Antibody variants against the sulfurtransferase complex subunit TusB

Target, TusB from Gammaproteobacteria: MQLHILNSSASLSRCQSSISDTDSIILIEDAVVLSTSILQKVSASIAVFALNDDLARRGINPPDRIKALSFSEFVDLCADHTQCLSW

Starting antibody Fv, numbered sequentially along each chain: VH: QVQLVQSGAEVKKPGASVKVSCKASGYNFKVHDIEWVRQAPRQGLEWMGEILPRFATTRLNQKFKDRVTMTRDTSTSTVYMELSSLRSEDTAVYYCARLENTKALLYWGQGTLVTVSS VL: DIVMTQTPLSLSVTPGQPASISCRSSQSLVDSEGNNYLYWYLHKPGQPPQLLIYEASNRLSGVPDRFSGSGSGTDFTLKISRVEAEDVGVYYCMQGIKYPLTFGGGTKVEIK

All structures and all changes in binding were predicted by computation, and none was checked by measurement.

1. In silico, the affinity of the heavy His32Val + Asp33Trp + Leu52Val variant declined relative to the starting design, the first baseline. Heavy His32 had hydrogen-bonded to the backbone of target Ser45, heavy Asp33 had formed salt bridges with target Arg65 and Lys67, and heavy Leu52 had rested against that lysine. The variant could not be placed reliably, so lost polar pairing is only a plausible explanation.

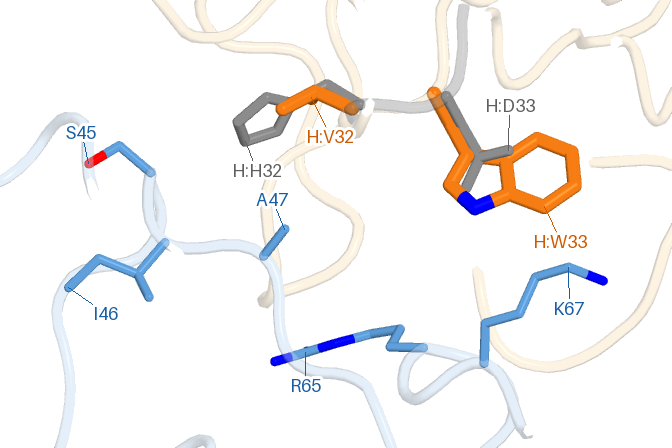
Heavy His32Val + Asp33Trp near target Ser45, Ala47, Arg65 and Lys67, with old side chains gray, new ones orange and target residues blue. Each close-up shows one of several predicted models, with close polar atoms joined by dashes; the text follows the consensus of the predictions, so the two can differ.

2. Predicted binding under heavy Asn101Val + light Asn35Phe was severely impaired. Heavy Asn101, in CDR-H3, had lain against target Leu39 and hydrogen-bonded to the target backbone at Ala44 and Ile46, while light Asn35 had only grazed target Gln40. No dependable pose emerged, but valine lacks the amide needed for the Ile46 bond.

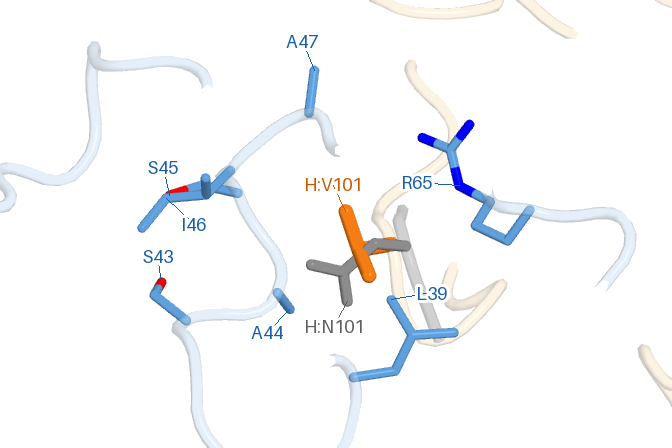
Heavy Asn101Val beside target Leu39, Ala44 and Ile46.

3. Heavy Arg59Tyr + heavy Thr102Asn + light Glu33Gln yielded a binder expected to hold the target less firmly than the baseline. Heavy Arg59 had sat near the like charge of target Lys67, and heavy Thr102 and light Glu33 had brushed target Ala44 and Thr36, respectively. These sparse contacts did not explain the decline, and the new pose was uncertain.

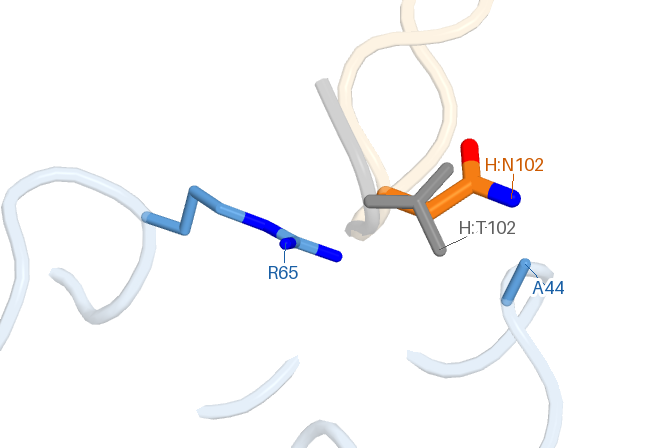
Heavy Thr102Asn with target Ala44 and Arg65.

4. The computed effect of heavy Arg59Leu + Asn101Asp was to reduce binding sharply. Leucine removed the positive charge near target Lys67. Aspartate kept asparagine's shape but could not donate a side-chain hydrogen bond, probably a poor match for the target backbone at Ile46. There was no reliable pose against which to check that reading.

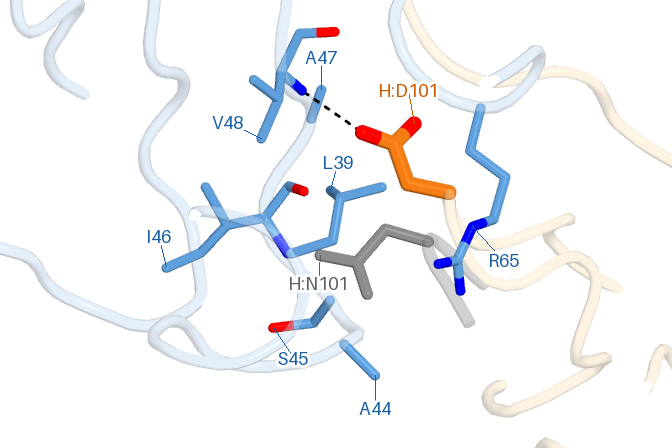
Heavy Asn101Asp near target Leu39, Ala44 and Ile46.

5. Modelled affinity fell below the baseline with heavy Glu50Lys + Glu100Arg. Heavy Glu50 had paired with target Lys67, and heavy Glu100 had bonded through its backbone to target Arg65. The new contacts were unresolved, but two charge reversals beside these basic residues would be likely to introduce repulsion.

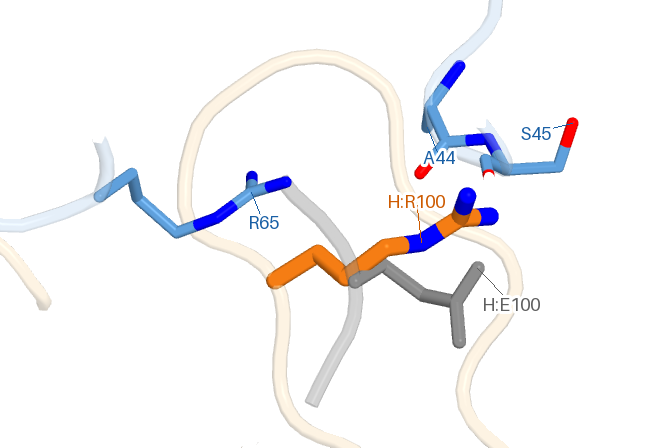
Heavy Glu100Arg with target Ala44, Ser45 and Arg65.

6. Binding was predicted to be impaired under heavy Asn101Gln + light Asn35Tyr. Glutamine retained the amide that had reached the backbone of target Ile46, but on a longer arm, and tyrosine added bulk near target Gln40. The amide's reach may matter, although the paired replacements and an uncertain pose left that open.

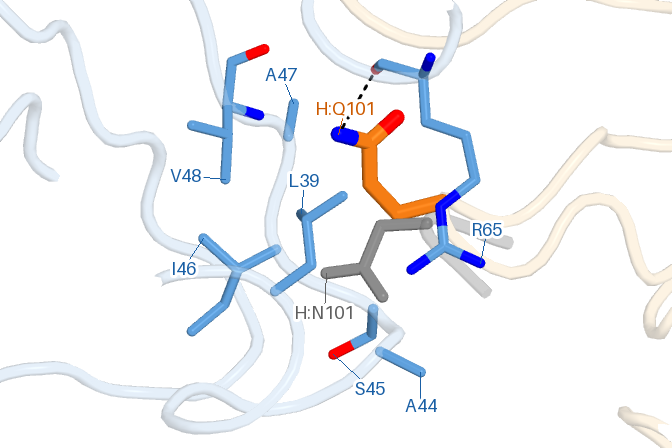
Heavy Asn101Gln beside target Leu39, Ala44 and Ile46.

7. Heavy Asp33Glu + heavy Asn101Tyr + light Tyr99Arg gave a binder with a much weaker predicted grip and no trustworthy pose. The acid facing target Arg65 and Lys67 grew longer, a ring replaced the small amide by target Ala44 and Ile46, and a charge appeared where light Tyr99 had skimmed target Asp64. Crowding at heavy position 101 may have contributed.

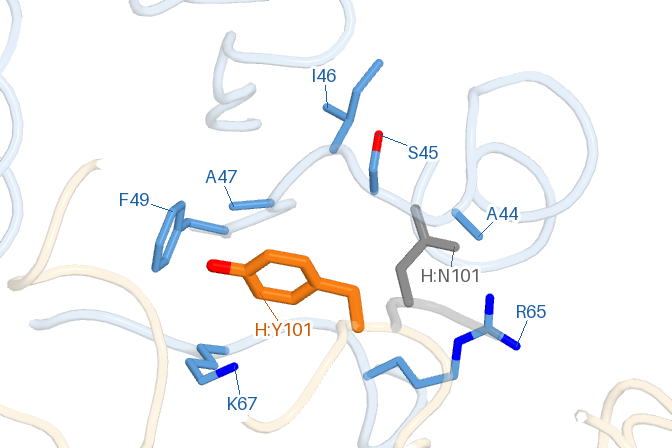
Heavy Asn101Tyr among target Ala44, Ile46, Phe49 and Arg65.

8. What heavy Val31Tyr + heavy Lys103Leu + light Ile97Leu did to predicted binding was improve it, and this variant became the baseline. In CDR-H1, heavy Tyr31 kept valine's contacts with target Ala47 and Phe49, extended to target Leu77, Asp80 and His81, and hydrogen-bonded to that aspartate. Heavy Leu103 still lay against target Arg65, now without a like charge, and light Leu97 remained marginal. Broader packing and less repulsion may have outweighed the losses, which included the salt bridge from heavy Lys30 to target Asp80.

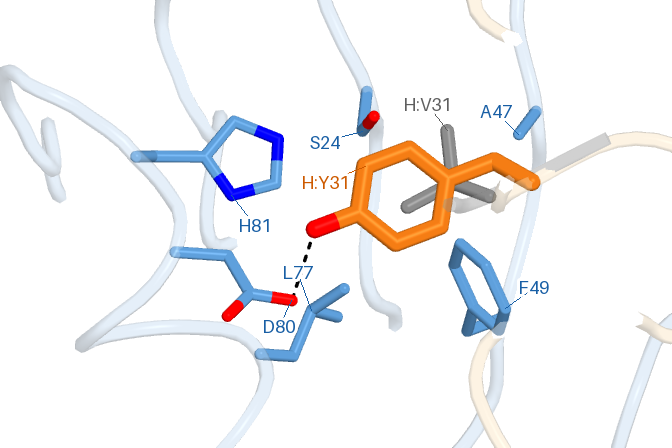
Heavy Val31Tyr with target Ala47, Phe49, Leu77, Asp80 and His81.

9. In silico, the affinity of the heavy Thr102Ile + light Tyr54Trp variant rose far above the baseline, and both replacements were carried forward. Light Trp54, a framework residue, packed against target Gln40, where tyrosine had made no lasting contact. Heavy Ile102 found no steady partner, whereas threonine had grazed target Arg65. Nearby, heavy Leu103 gained contact with target Pro63 and a backbone hydrogen bond to target Arg65, while heavy Asn101 let go of target Ala44. The larger ring, a resettled CDR-H3, or both could account for the gain.

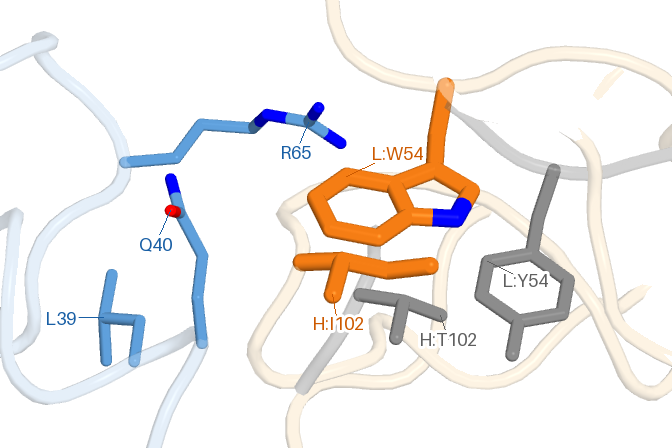
Light Tyr54Trp + heavy Thr102Ile near target Leu39, Gln40 and Arg65.

10. Computed binding improved under heavy Tyr31Leu + Phe55Trp + Leu99Tyr, which became the new baseline. In CDR-H2, heavy Trp55 kept phenylalanine's contacts with target Leu69 and Glu73 and added target Phe49 and Asp76, hydrogen-bonding to the latter. An indole, with its broad face and donor nitrogen, would suit this partly hydrophobic, partly acidic patch. Heavy Leu31 retained only target Phe49 and Leu77, and heavy Tyr99, like leucine, leaned on target Arg65. Salt bridges also returned from heavy Lys30 to target Asp80 and from heavy Asp33 to target Arg65. No single replacement could be credited.

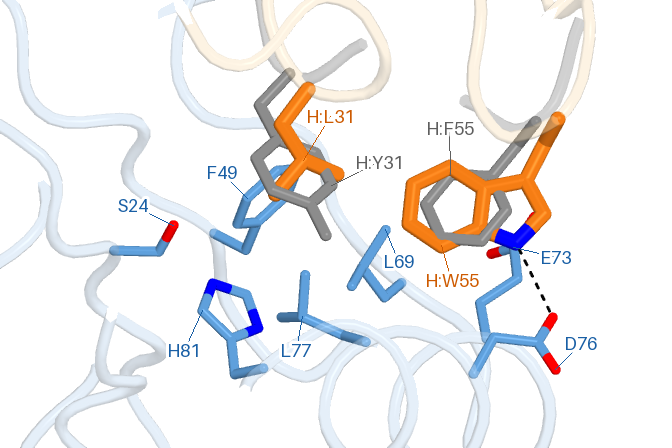
Heavy Tyr31Leu + Phe55Trp with target Phe49, Leu69, Glu73, Asp76 and Leu77.

11. Heavy Tyr99Ile + light Glu55Asp + light Tyr99Phe produced a binder predicted to hold on far less firmly. Heavy Ile99 traded packing against target Arg65 for a backbone hydrogen bond, and the shorter light Asp55 lost the bond to target Gln40. Light Phe99, lacking the hydroxyl, kept target Asp64 but released target Arg65, which also lost its salt bridges to heavy Glu35 and Glu50. The cost may have been spread over several of these contacts.

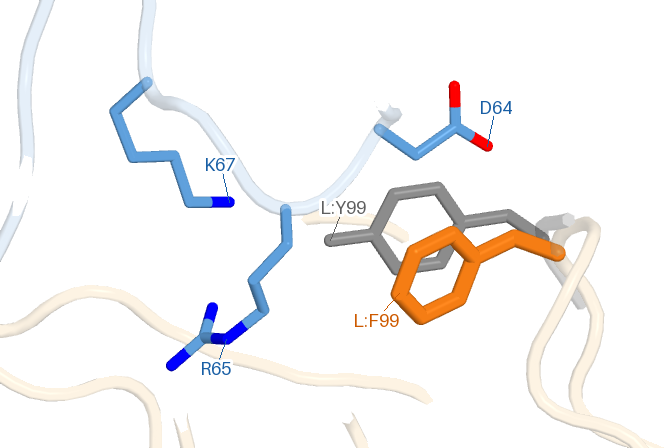
Light Tyr99Phe beside target Asp64, Arg65 and Lys67.

12. The modelled effect of heavy Leu31Thr + Trp55Phe + Tyr99Leu was a large loss of binding. Threonine offered less hydrophobic surface where leucine had met target Phe49 and Leu77, phenylalanine could not hydrogen-bond to target Asp76, and the ring against target Arg65 was gone. Without a credible pose, the actual contact losses remained unknown.

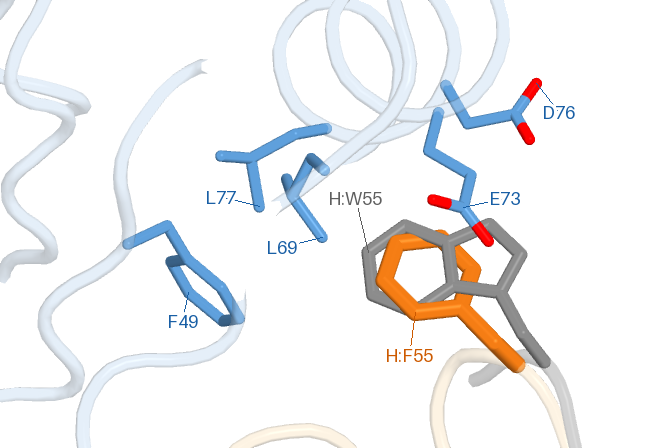
Heavy Trp55Phe, laid onto the earlier design's pose, with target Phe49, Leu69, Glu73 and Asp76.

13. Predicted affinity dropped far below the baseline with heavy Leu52Asn + Arg98Leu + Tyr99Arg. Heavy Leu52 had packed along target Lys67 and heavy Tyr99 along target Arg65, while heavy Arg98 had scarcely reached target Ser45. Setting one arginine against another may have been costly, though this variant's placement was too uncertain to tell.

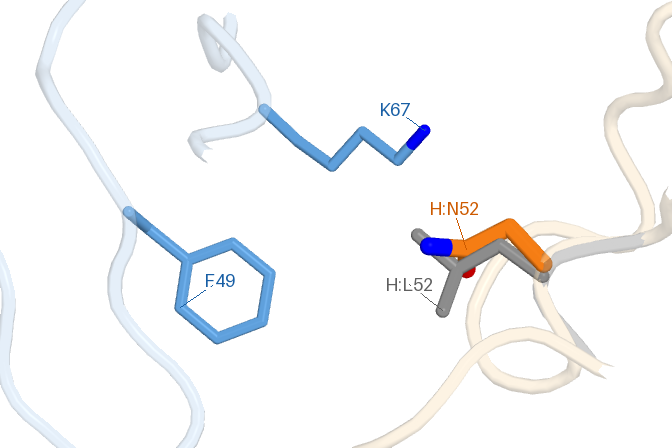
Heavy Leu52Asn, superimposed on the earlier design's pose, with target Phe49 and Lys67.

14. Under heavy Arg54Lys + heavy Trp55Lys + light Glu33Ser, computed binding was greatly impaired. Heavy Arg54 had formed salt bridges with both target Asp76 and Asp80; lysine kept only the second, though it bonded to the backbone of the first. Heavy Lys55 paired with target Asp76 but gave up all of the indole's packing, and light Ser33 held target Thr36 only by a hydrogen bond to its backbone. Complementary charge apparently could not make up for the lost surface.

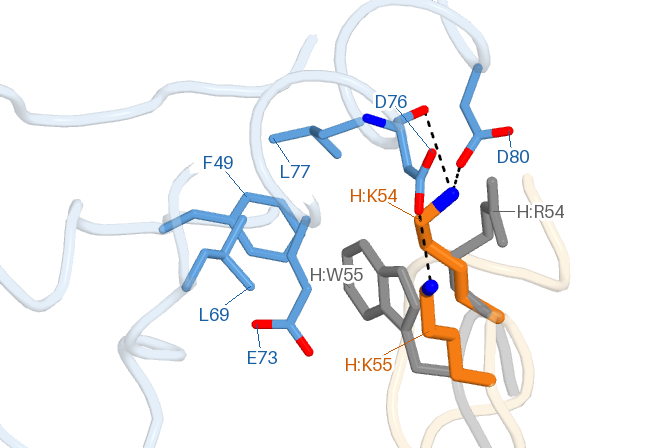
Heavy Arg54Lys + Trp55Lys near target Phe49, Leu69, Glu73, Asp76 and Asp80.

15. Heavy Trp55Phe + Tyr99Leu yielded a binder expected to grip much less firmly than the baseline. Heavy Phe55 kept target Leu69 and Glu73 but lost target Phe49 and Asp76. Heavy Leu99 made no steady contact, and target Arg65 lost its salt bridges to heavy Asp33, Glu35 and Glu50. These two reversions were therefore damaging even without the threonine of variant 12.

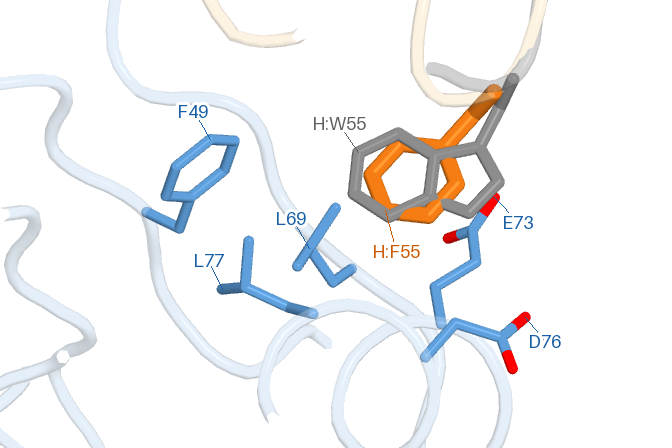
Heavy Trp55Phe with target Phe49, Leu69, Glu73 and Asp76.

16. Heavy Asp33Ser + Tyr99Leu + Ala104Gly did essentially nothing to predicted binding, and the baseline stayed. Heavy Ser33 lost the salt bridges to target Arg65 and Lys67, and heavy Glu35 and Glu50 also released that arginine. Heavy Leu99 still packed against it, and heavy Gly104 just reached it. New hydrogen bonds from heavy Arg59 to the backbone of target Asp64, and from the heavy Asn101 backbone to target Arg65, may have compensated. Tolerance of heavy Leu99 here suggested, without proving, that losing the tryptophan mattered more in variant 15.

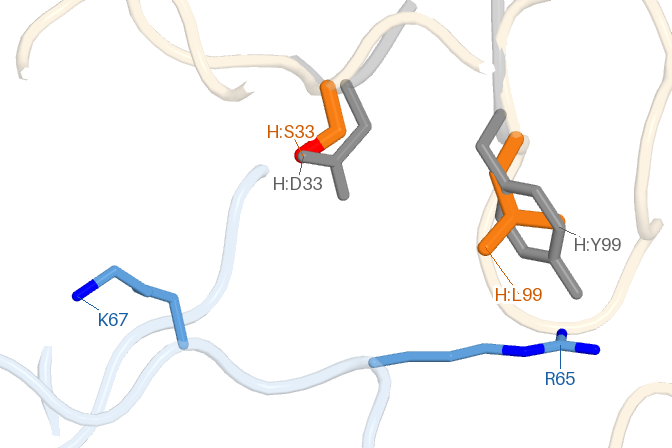
Heavy Asp33Ser + Tyr99Leu beside target Arg65 and Lys67.

The best design overall was variant 10, predicted to bind far better than the start, with a confidently modelled interface. Relative to the start, it carried heavy Val31Leu + Phe55Trp + Leu99Tyr + Thr102Ile + Lys103Leu and light Tyr54Trp + Ile97Leu.

Final sequence: VH: QVQLVQSGAEVKKPGASVKVSCKASGYNFKLHDIEWVRQAPRQGLEWMGEILPRWATTRLNQKFKDRVTMTRDTSTSTVYMELSSLRSEDTAVYYCARYENILALLYWGQGTLVTVSS VL: DIVMTQTPLSLSVTPGQPASISCRSSQSLVDSEGNNYLYWYLHKPGQPPQLLIWEASNRLSGVPDRFSGSGSGTDFTLKISRVEAEDVGVYYCMQGLKYPLTFGGGTKVEIK

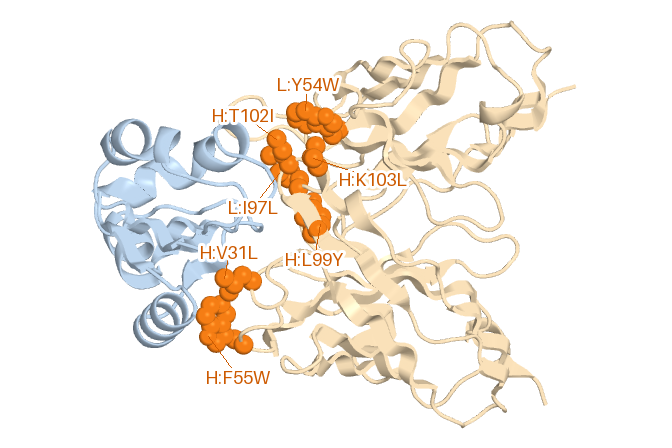
The whole final complex, with the target pale blue, the binder pale orange and side chains that differ from the start as orange spheres.

The predictions favor an interface carried mainly by the heavy chain. Over target Phe49, Leu69 and Leu77, they favor a sizeable hydrophobic side chain at heavy 31 and a tryptophan at heavy 55 that can also bond to target Asp76. Alongside, heavy Arg54 pairs with target Asp76 and Asp80, and heavy Lys30 with the latter. Near target Leu39 to Ile46, they favor asparagine at heavy 101 for bonding to the target backbone, followed by nonpolar residues at heavy 102 and 103. Light Trp54 arrived with the large gain, but in the final model target Gln40 was held by heavy Ile102, light Asn35 and light Glu55.

Around target Arg65 and Lys67, the favored setting is acidic and aromatic: heavy Asp33, Glu35 and Glu50, with Tyr99 of each chain, although heavy Asp33 and Tyr99 were dispensable in one combination. The predictions argue against adding positive charge there, shrinking heavy Trp55, or replacing heavy Asn101, even with its close relatives. Since every variant combined replacements, each of these preferences remains an inference.